# Replacements in a minibinder against a MarR family regulator

The target is a MarR family transcriptional regulator from Leptospiraceae.

Target sequence: MGRIVSLEDAFAYYINRTYRMLRVDFIHITREAGHELTPEQYFVLNKLYHRPGQSQSDLSAELNDRANMKRGLDVLEKAGLVERRSDDRDRRKNRVFLTDRGLQVVQSLNPAIEKARRRVYAGLNAKDMSAMRRILDIIETNLSREI

Starting minibinder sequence: MKKITKESASLNVKDVIEFYRLLREYFSNKDKKKELEEKMRKVLEKLLKKKEYSYNDAVVLFNMARVVSPKMYEFLEKKSPLIVETAKEYLKEQ

A model of the two together, with the target as the first chain:
């Protein structure tokens, strides 16, 4: 029988705690910049900026968030930041677009987000950032395997 | 010849907004598809007048053309093959 591991020895505990701190900071930064967003909302807007007209399923796959994506898009649409259009080439597909306001919000927040990123990750060099990405990619790959 | 840099995105904000406005109408308006596609092509031409692009710029332009039509993609490919190649390489590494 395995023993109960202390939270101080559990990597997942530190990932969760750090993310909660990052999330609070991000909401504060965007609120101070005049367009309060959660990180999850910003991730959707950012993806749509870089690749317009993605479907809900595309966004869910890219952000690994199938459970909450519909609700998140409903909130963003009600806020006037995104809109959905049926694709007349495939009517089963609804494409998601940034509105003019959504584009303006993403662009107006960028200086504050860039400044916050420099502050939050201060003391980390390019090798550190690459190593963190590599480590997380390995964990995500292991979580995707069927056993 | 265009140049790709690692610097931040620099596409003209007003032209991006105009392209995305036309794109939203394009997907919801069967009657004006040819007219809207021509307007989008002209905006894309304006976006392609820069001498330097970031990797993110190349990805945005690549996806803009691909989502519209094969004709728009062919236009981008002929006009700026470096942008298309750069976007494909960057997306393959993701």
């Amino acid at each position: 029988m395995g023993r109960i591991v202390s939270l101080e020895d559990a990597f997942a505990y530190y990932i969760n705690r750090t993310y909660r701190m990052l999330r609070v900071d991000f909401i504060h930064i965007t609120r101070e910049a005049g367009h309060e967003l959660t990180p999850e909302q910003y991730f959707v807007l950012n993806k749509l900026y870089h690749r317009p007209g993605q479907s809900q399923s595309d966004l869910s796959a890219e952000l690994n968030d199938r459970a909450n994506m519909k609700r998140g898009l409903d909130v963003l649409e009600k806020a006037g930041l995104v809109e959905r259009r049926s694709d007349d080439r495939d009517r089963r597909k609804n494409r998601v677009f940034l509105t003019d306001r959504g584009l303006q919000v993403v662009q107006s927040l960028n200086p504050a987000i860039e400044k916050a990123r420099r502050r939050v990750y201060a003391g980390l060099n390019a090798k550190d950032m690459s190593a963190m990405r590599r480590i997380l990619d390995i964990i995500e790959t292991n979580l995707s395997r069927e056993i | 010849m265009k140049k790709i840099t690692k610097e931040s995105a620099s596409l003209n904000v007003k032209d991006v907004i105009e392209f995305y406005r036309l794109l939203r109408e394009y997907f919801s308006n069967k009657d004006k598809k040819k007219e809207l596609e021509e307007k989008m092509r002209k905006v894309l031409e304006k976006l392609l007048k820069k001498k330097e692009y970031s990797y993110n710029d190349a990805v945005v332009l690549f996806n803009m053309a691909r989502v519209v039509s094969p004709k728009m993609y062919e236009f981008l490919e002929k006009k700026s093959p470096l942008i298309v190649e750069t976007a494909k390489e960057y997306l393959k590494e993701q």

All structures and binding effects described here are computed predictions, and none has been measured.

## Design 1: N63D

N63D is predicted to be severely deleterious, so the starting design remains the running best. Binder Asn63, in helix 3, hydrogen-bonds to the backbone of target His50 and rests against Arg51. With aspartate, the complex has no reliable placement. An acid might seem suited to a neighbouring arginine, but it lacks the amide's hydrogen-bond donor, which may matter more.

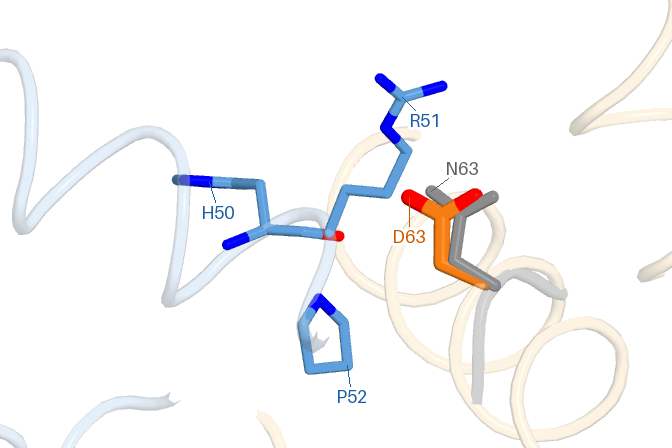
N63D overlaid on the earlier pose near target His50, Arg51 and Pro52, with the old side chain gray, the new one orange and target residues blue. In every panel, a dashed line is a polar contact in that particular model; only those that persist from model to model count as bonds in the text.

## Design 2: V13L

V13L outperforms the starting design in silico and becomes the running best. In binder helix 1, Val13 packs against target Gln107, whereas leucine also reaches Gln104, probably thanks to its extra length. Elsewhere, binder Leu11 gains a backbone hydrogen bond to Gln107, and binder Arg24 gains packing and a backbone hydrogen bond with target Arg85.

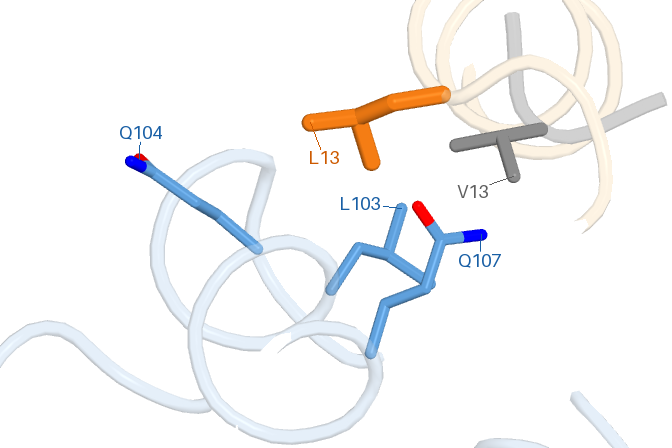
V13L beside target Leu103, Gln104 and Gln107.

## Design 3: L11D/V16L

L11D/V16L is a poorer predicted binder and is discarded. The binder loses the backbone hydrogen bond from loop residue Leu11 to target Gln107. In helix 1, Val16 packs on target Leu103, but the larger leucine only grazes Leu103 and Gln107. New packing between binder Ile17 and target Gln104 does not compensate, and either replacement could be responsible.

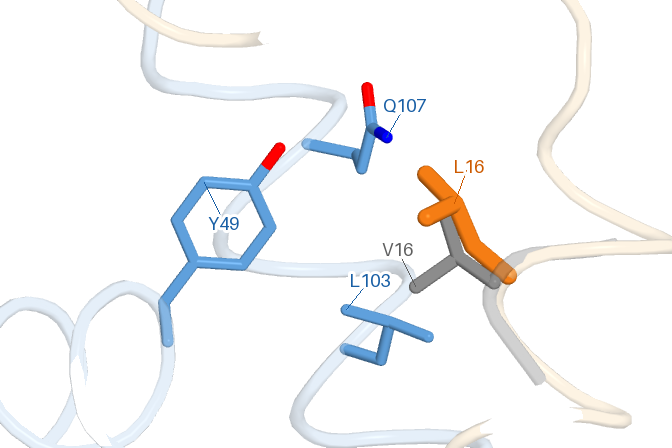
V16L beside target Tyr49, Leu103 and Gln107.

## Design 4: R24N/F27A

R24N/F27A is expected to hurt badly and is dropped. Arg24, in binder helix 1, forms salt bridges with target Glu83 and Asp100, hydrogen-bonds to the Leu98 backbone and packs on Glu83, Arg85 and Phe97. Binder Phe27 lies against target Arg95 and Phe97. Removing both the charge and the ring leaves no dependable pose, although their separate costs cannot be judged here.

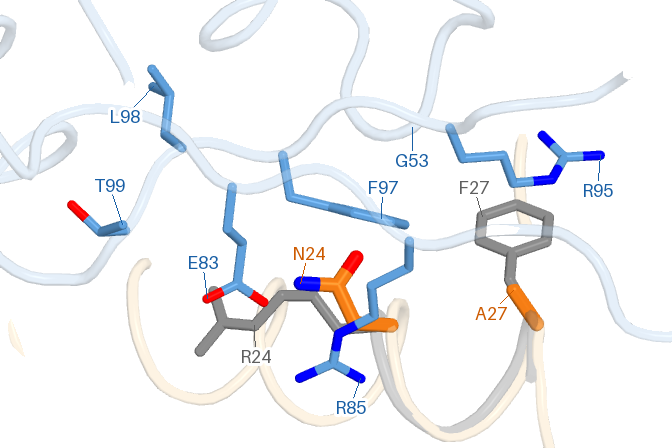
R24N/F27A overlaid on the earlier pose near target Glu83, Arg85, Arg95 and Phe97.

## Design 5: R21K

R21K underperforms the running best in silico and is not kept. In binder helix 1, lysine preserves the salt bridge from position 21 to target Asp100, though binder Arg24 loses its backbone hydrogen bond to target Arg85. Charge alone seems insufficient: arginine's broad guanidinium group may hold the helix in a better position.

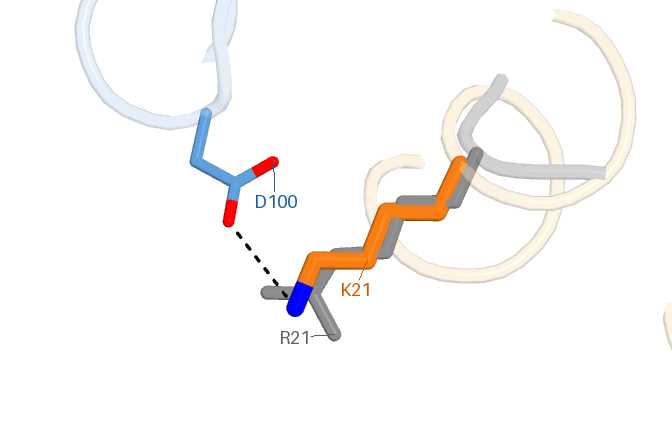
R21K beside target Asp100.

## Design 6: R24L

On its own, R24L is predicted to be highly damaging, and it is rejected. The model can no longer place the binder with confidence. Leucine offers a nonpolar surface but cannot reproduce the salt bridges from binder Arg24 to target Glu83 and Asp100, or its bond to the Leu98 backbone. These polar contacts probably anchor helix 1.

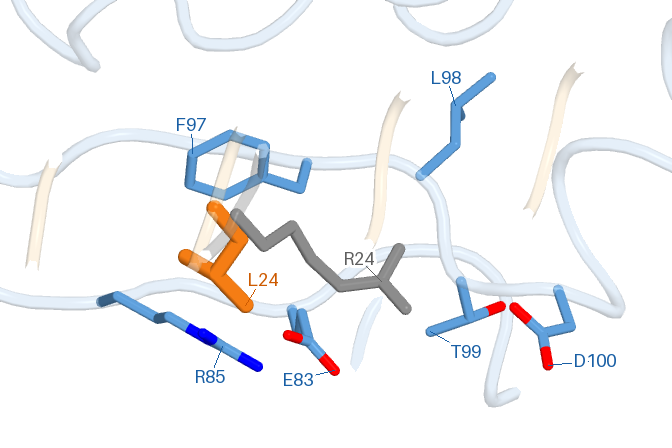
R24L overlaid on the earlier pose near target Glu83, Phe97, Leu98 and Asp100.

## Design 7: L11A/N56D

L11A/N56D is a much poorer predicted binder and is set aside. As with aspartate, alanine at binder position 11 loses the backbone bond to target Gln107. Asp56, in binder helix 3, keeps asparagine's hydrogen bond and packing with target His50. Packing also disappears between binder Val16 and target Leu103, and between binder Arg24 and target Arg85. This suggests that helix 1 shifts, but does not show which replacement causes it.

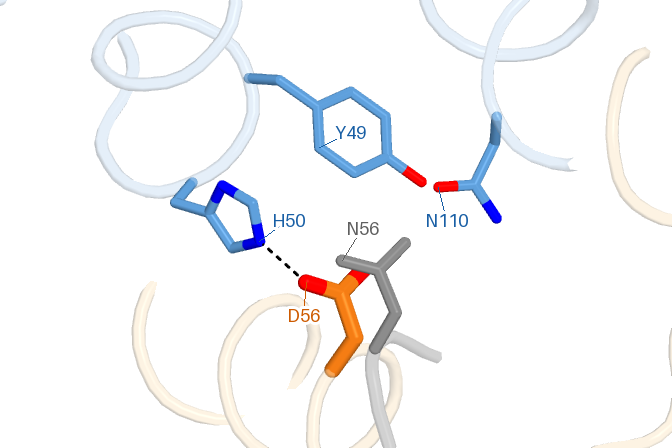
N56D beside target Tyr49, His50 and Asn110.

## Design 8: R24Q/E93W

R24Q/E93W is predicted to be deleterious and is not carried forward. Binder Gln24 hydrogen-bonds to target Arg85 and packs on Arg85 and Phe97, but both salt bridges are gone. In binder helix 5, Trp93 packs on target Met129, where glutamate only brushed Arg133. The lost charge is the likelier cause, given the result with R24L.

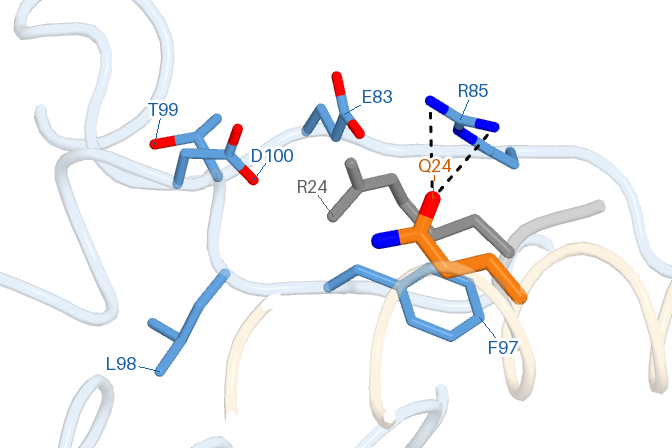
R24Q beside target Glu83, Arg85, Phe97 and Asp100.

## Design 9: R21Q/F27Q

R21Q/F27Q falls far below the running best in silico and is discarded. No convincing pose remains. Neutral glutamine cannot replace the salt bridge from binder Arg21 to target Asp100, nor offer the flat face that binder Phe27 presents to target Arg95 and Phe97. Either loss could be decisive.

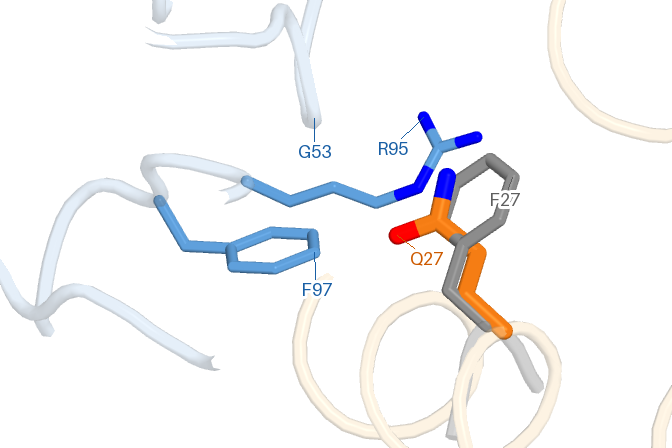
F27Q overlaid on the earlier pose near target Gly53, Arg95 and Phe97.

## Design 10: L13R/R21E

L13R/R21E is predicted to be strongly damaging and is dropped. The binder's placement becomes uncertain. A charged side chain replaces binder Leu13 against target Gln104 and Gln107, while binder position 21 now presents an acid to target Asp100. Repulsion between the acids is plausible, but its effect is not isolated.

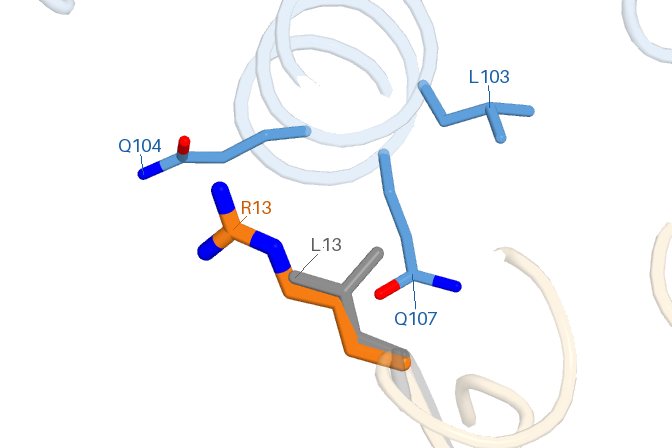
L13R overlaid on the earlier pose near target Leu103, Gln104 and Gln107.

## Design 11: Y20D/F27Y

Y20D/F27Y is expected to hurt greatly and is rejected. Tyr20, in binder helix 1, hydrogen-bonds to the backbone of target Tyr49 and packs on Pro52 and Leu103. The variant has no trustworthy pose. Burying a charge among these nonpolar residues may be costly, though the hydroxyl added at binder position 27 could also disturb packing on target Arg95 and Phe97.

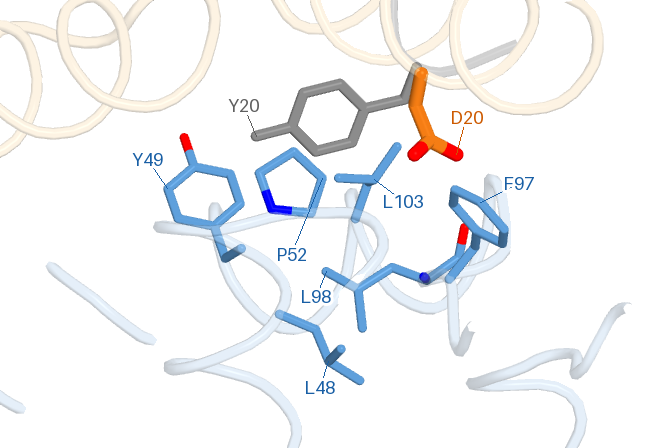
Y20D overlaid on the earlier pose near target Tyr49, Pro52 and Leu103.

## Design 12: V16A/N63Q

V16A/N63Q underperforms by a wide margin in silico and is not kept. Again the complex lacks a reliable arrangement. Alanine shortens the binder side chain that meets target Leu103. Glutamine keeps the amide of binder Asn63 but extends it by one carbon, perhaps too far for the backbone of target His50. Both explanations remain open.

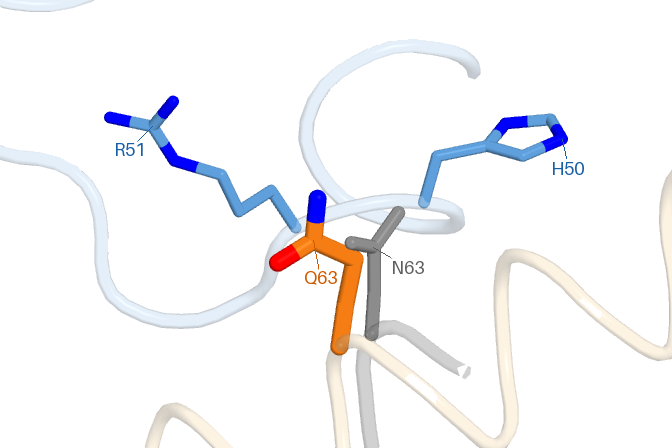
N63Q beside target His50 and Arg51.

## Design 13: S10Q/Y20N

S10Q/Y20N is predicted to be beneficial and becomes the running best. Binder loop residue Ser10 merely packs on target Gln107, whereas glutamine also hydrogen-bonds to its backbone and reaches Pro111. Binder Asn20 keeps contact with target Leu103 but gives up Tyr49 and Pro52, and binder Arg24 loses its backbone bond to target Arg85.

The new loop contacts may outweigh these losses, though neither replacement is tested alone. Position 20 evidently need not be aromatic, so the missing ring is unlikely to be the whole explanation for Y20D/F27Y.

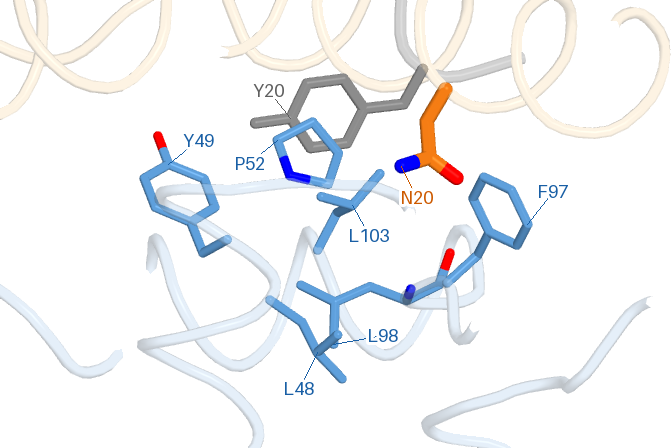
Y20N beside target Tyr49, Pro52, Leu98 and Leu103.

## Design 14: N56S/K71E

N56S/K71E is a better predicted binder and takes over as the running best. Binder Ser56 hydrogen-bonds to and packs on target His50, just as asparagine does. Position 71, in binder helix 4, makes no lasting target contact as either lysine or glutamate. The contacts do not explain the gain.

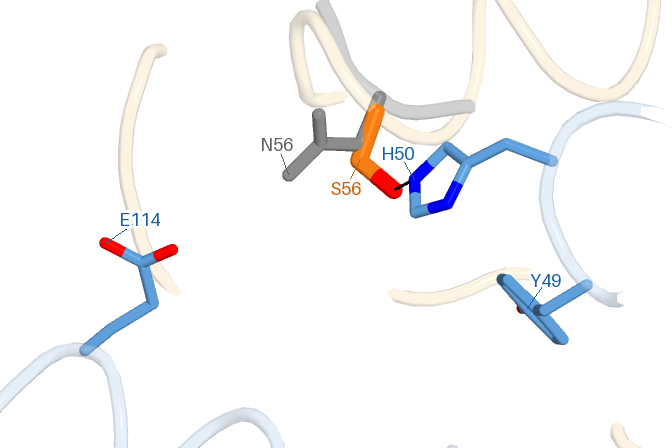
N56S beside target Tyr49, His50 and Glu114.

## Design 15: E7Y/K50Q

E7Y/K50Q is predicted to be neutral, and the running best stands. Binder loop residue Glu7 trades its salt bridge with target Arg118 for tyrosine packing on Glu114, and binder Ser8 gains a backbone hydrogen bond to that same glutamate. These changes may roughly cancel. Binder loop position 50 has no persistent target contact before or after.

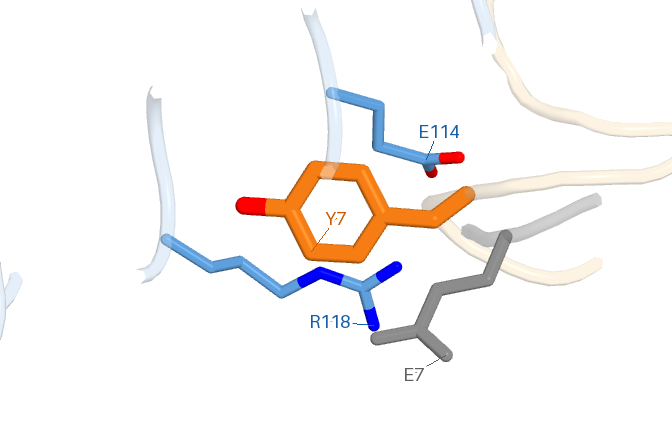
E7Y beside target Glu114 and Arg118.

## Design 16: Y26W/N29Y

Y26W/N29Y is predicted to be very damaging and is discarded. Tyr26, in binder helix 1, hydrogen-bonds to and packs on target Arg89, while binder loop residue Asn29 only skims target Asp88. With both enlarged, no dependable pose emerges. One or both rings may crowd this target loop.

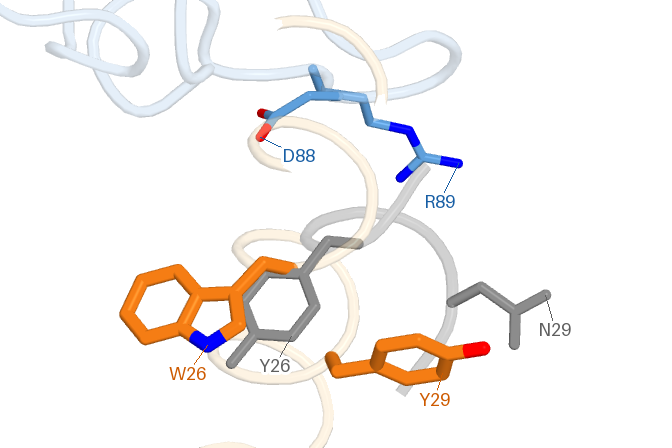
Y26W/N29Y beside target Asp88 and Arg89.

## Design 17: N63E

N63E is expected to hurt severely and is rejected. Like aspartate, glutamate at binder position 63 leaves the complex without a reliable pose, despite nearby target Arg51. Neither acid can donate a hydrogen bond to the backbone of target His50. Together with the poor glutamine-containing design, this suggests a need for a short, neutral donor.

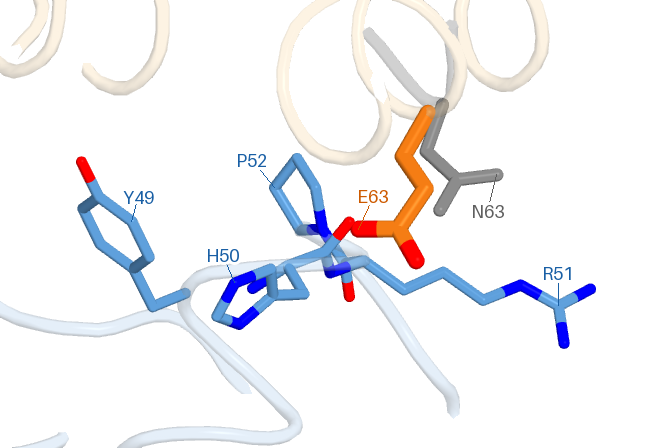
N63E overlaid on the earlier pose near target His50, Arg51 and Pro52.

## Design 18: Y26F

Y26F is predicted to be tolerated, with no clear gain, so the running best is unchanged. Without the hydroxyl, binder residue 26 loses its hydrogen bond to target Arg89 and makes only glancing contact. That bond appears dispensable, which favors added bulk as the explanation for Y26W/N29Y.

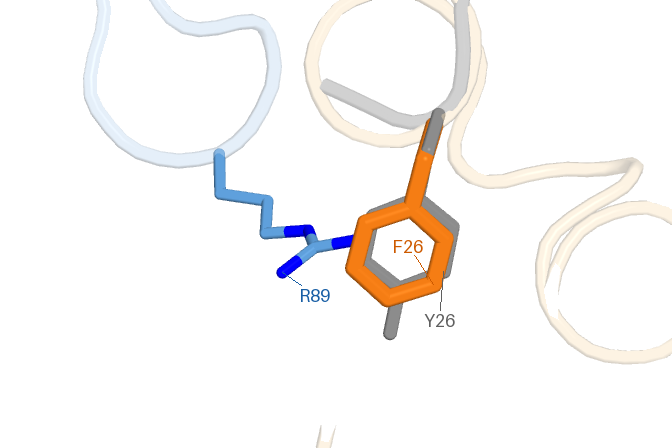
Y26F beside target Arg89.

## The final design

The overall best is design 14, which carries S10Q, V13L, Y20N, N56S and K71E. It far outperforms the starting design in silico, and its interface is predicted with confidence. In this model, binder Asn20 also hydrogen-bonds to the backbone of target Leu98.

Final sequence: MKKITKESAQLNLKDVIEFNRLLREYFSNKDKKKELEEKMRKVLEKLLKKKEYSYSDAVVLFNMARVVSPEMYEFLEKKSPLIVETAKEYLKEQ

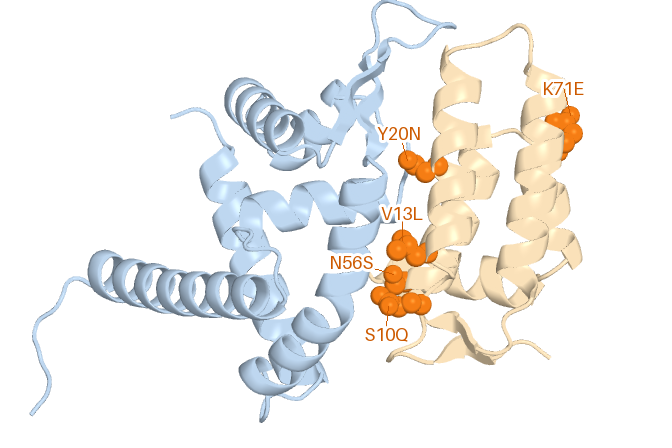
The whole final complex, with the target pale blue, the binder pale orange and side chains that differ from the start as orange spheres.

## What the target wants from a binder

The predictions favor an interface carried by binder helix 1, with Arg24 bridging target Glu83 and Asp100, and Arg21 also pairing with Asp100. Even lysine at 21 is expected to hurt. Leucine is preferred to valine at 13, against target Gln104 and Gln107. Binder Leu11, Val16 and Phe27 seem worth keeping, although they are only changed in pairs.

In helix 3, the models favor Asn63 against the backbone of target His50, with a small polar residue such as Ser56 also meeting that histidine. Binder Gln10 and Asn20 are favored as a pair, as are Ser56 and Glu71. Position 7 appears flexible, and position 26 accepts tyrosine or phenylalanine.

The predictions argue most clearly against removing the charge at binder position 24 or placing an acid at 63. With less certainty, they also disfavor acids at 20 and 21, and extra bulk beside target Asp88 and Arg89.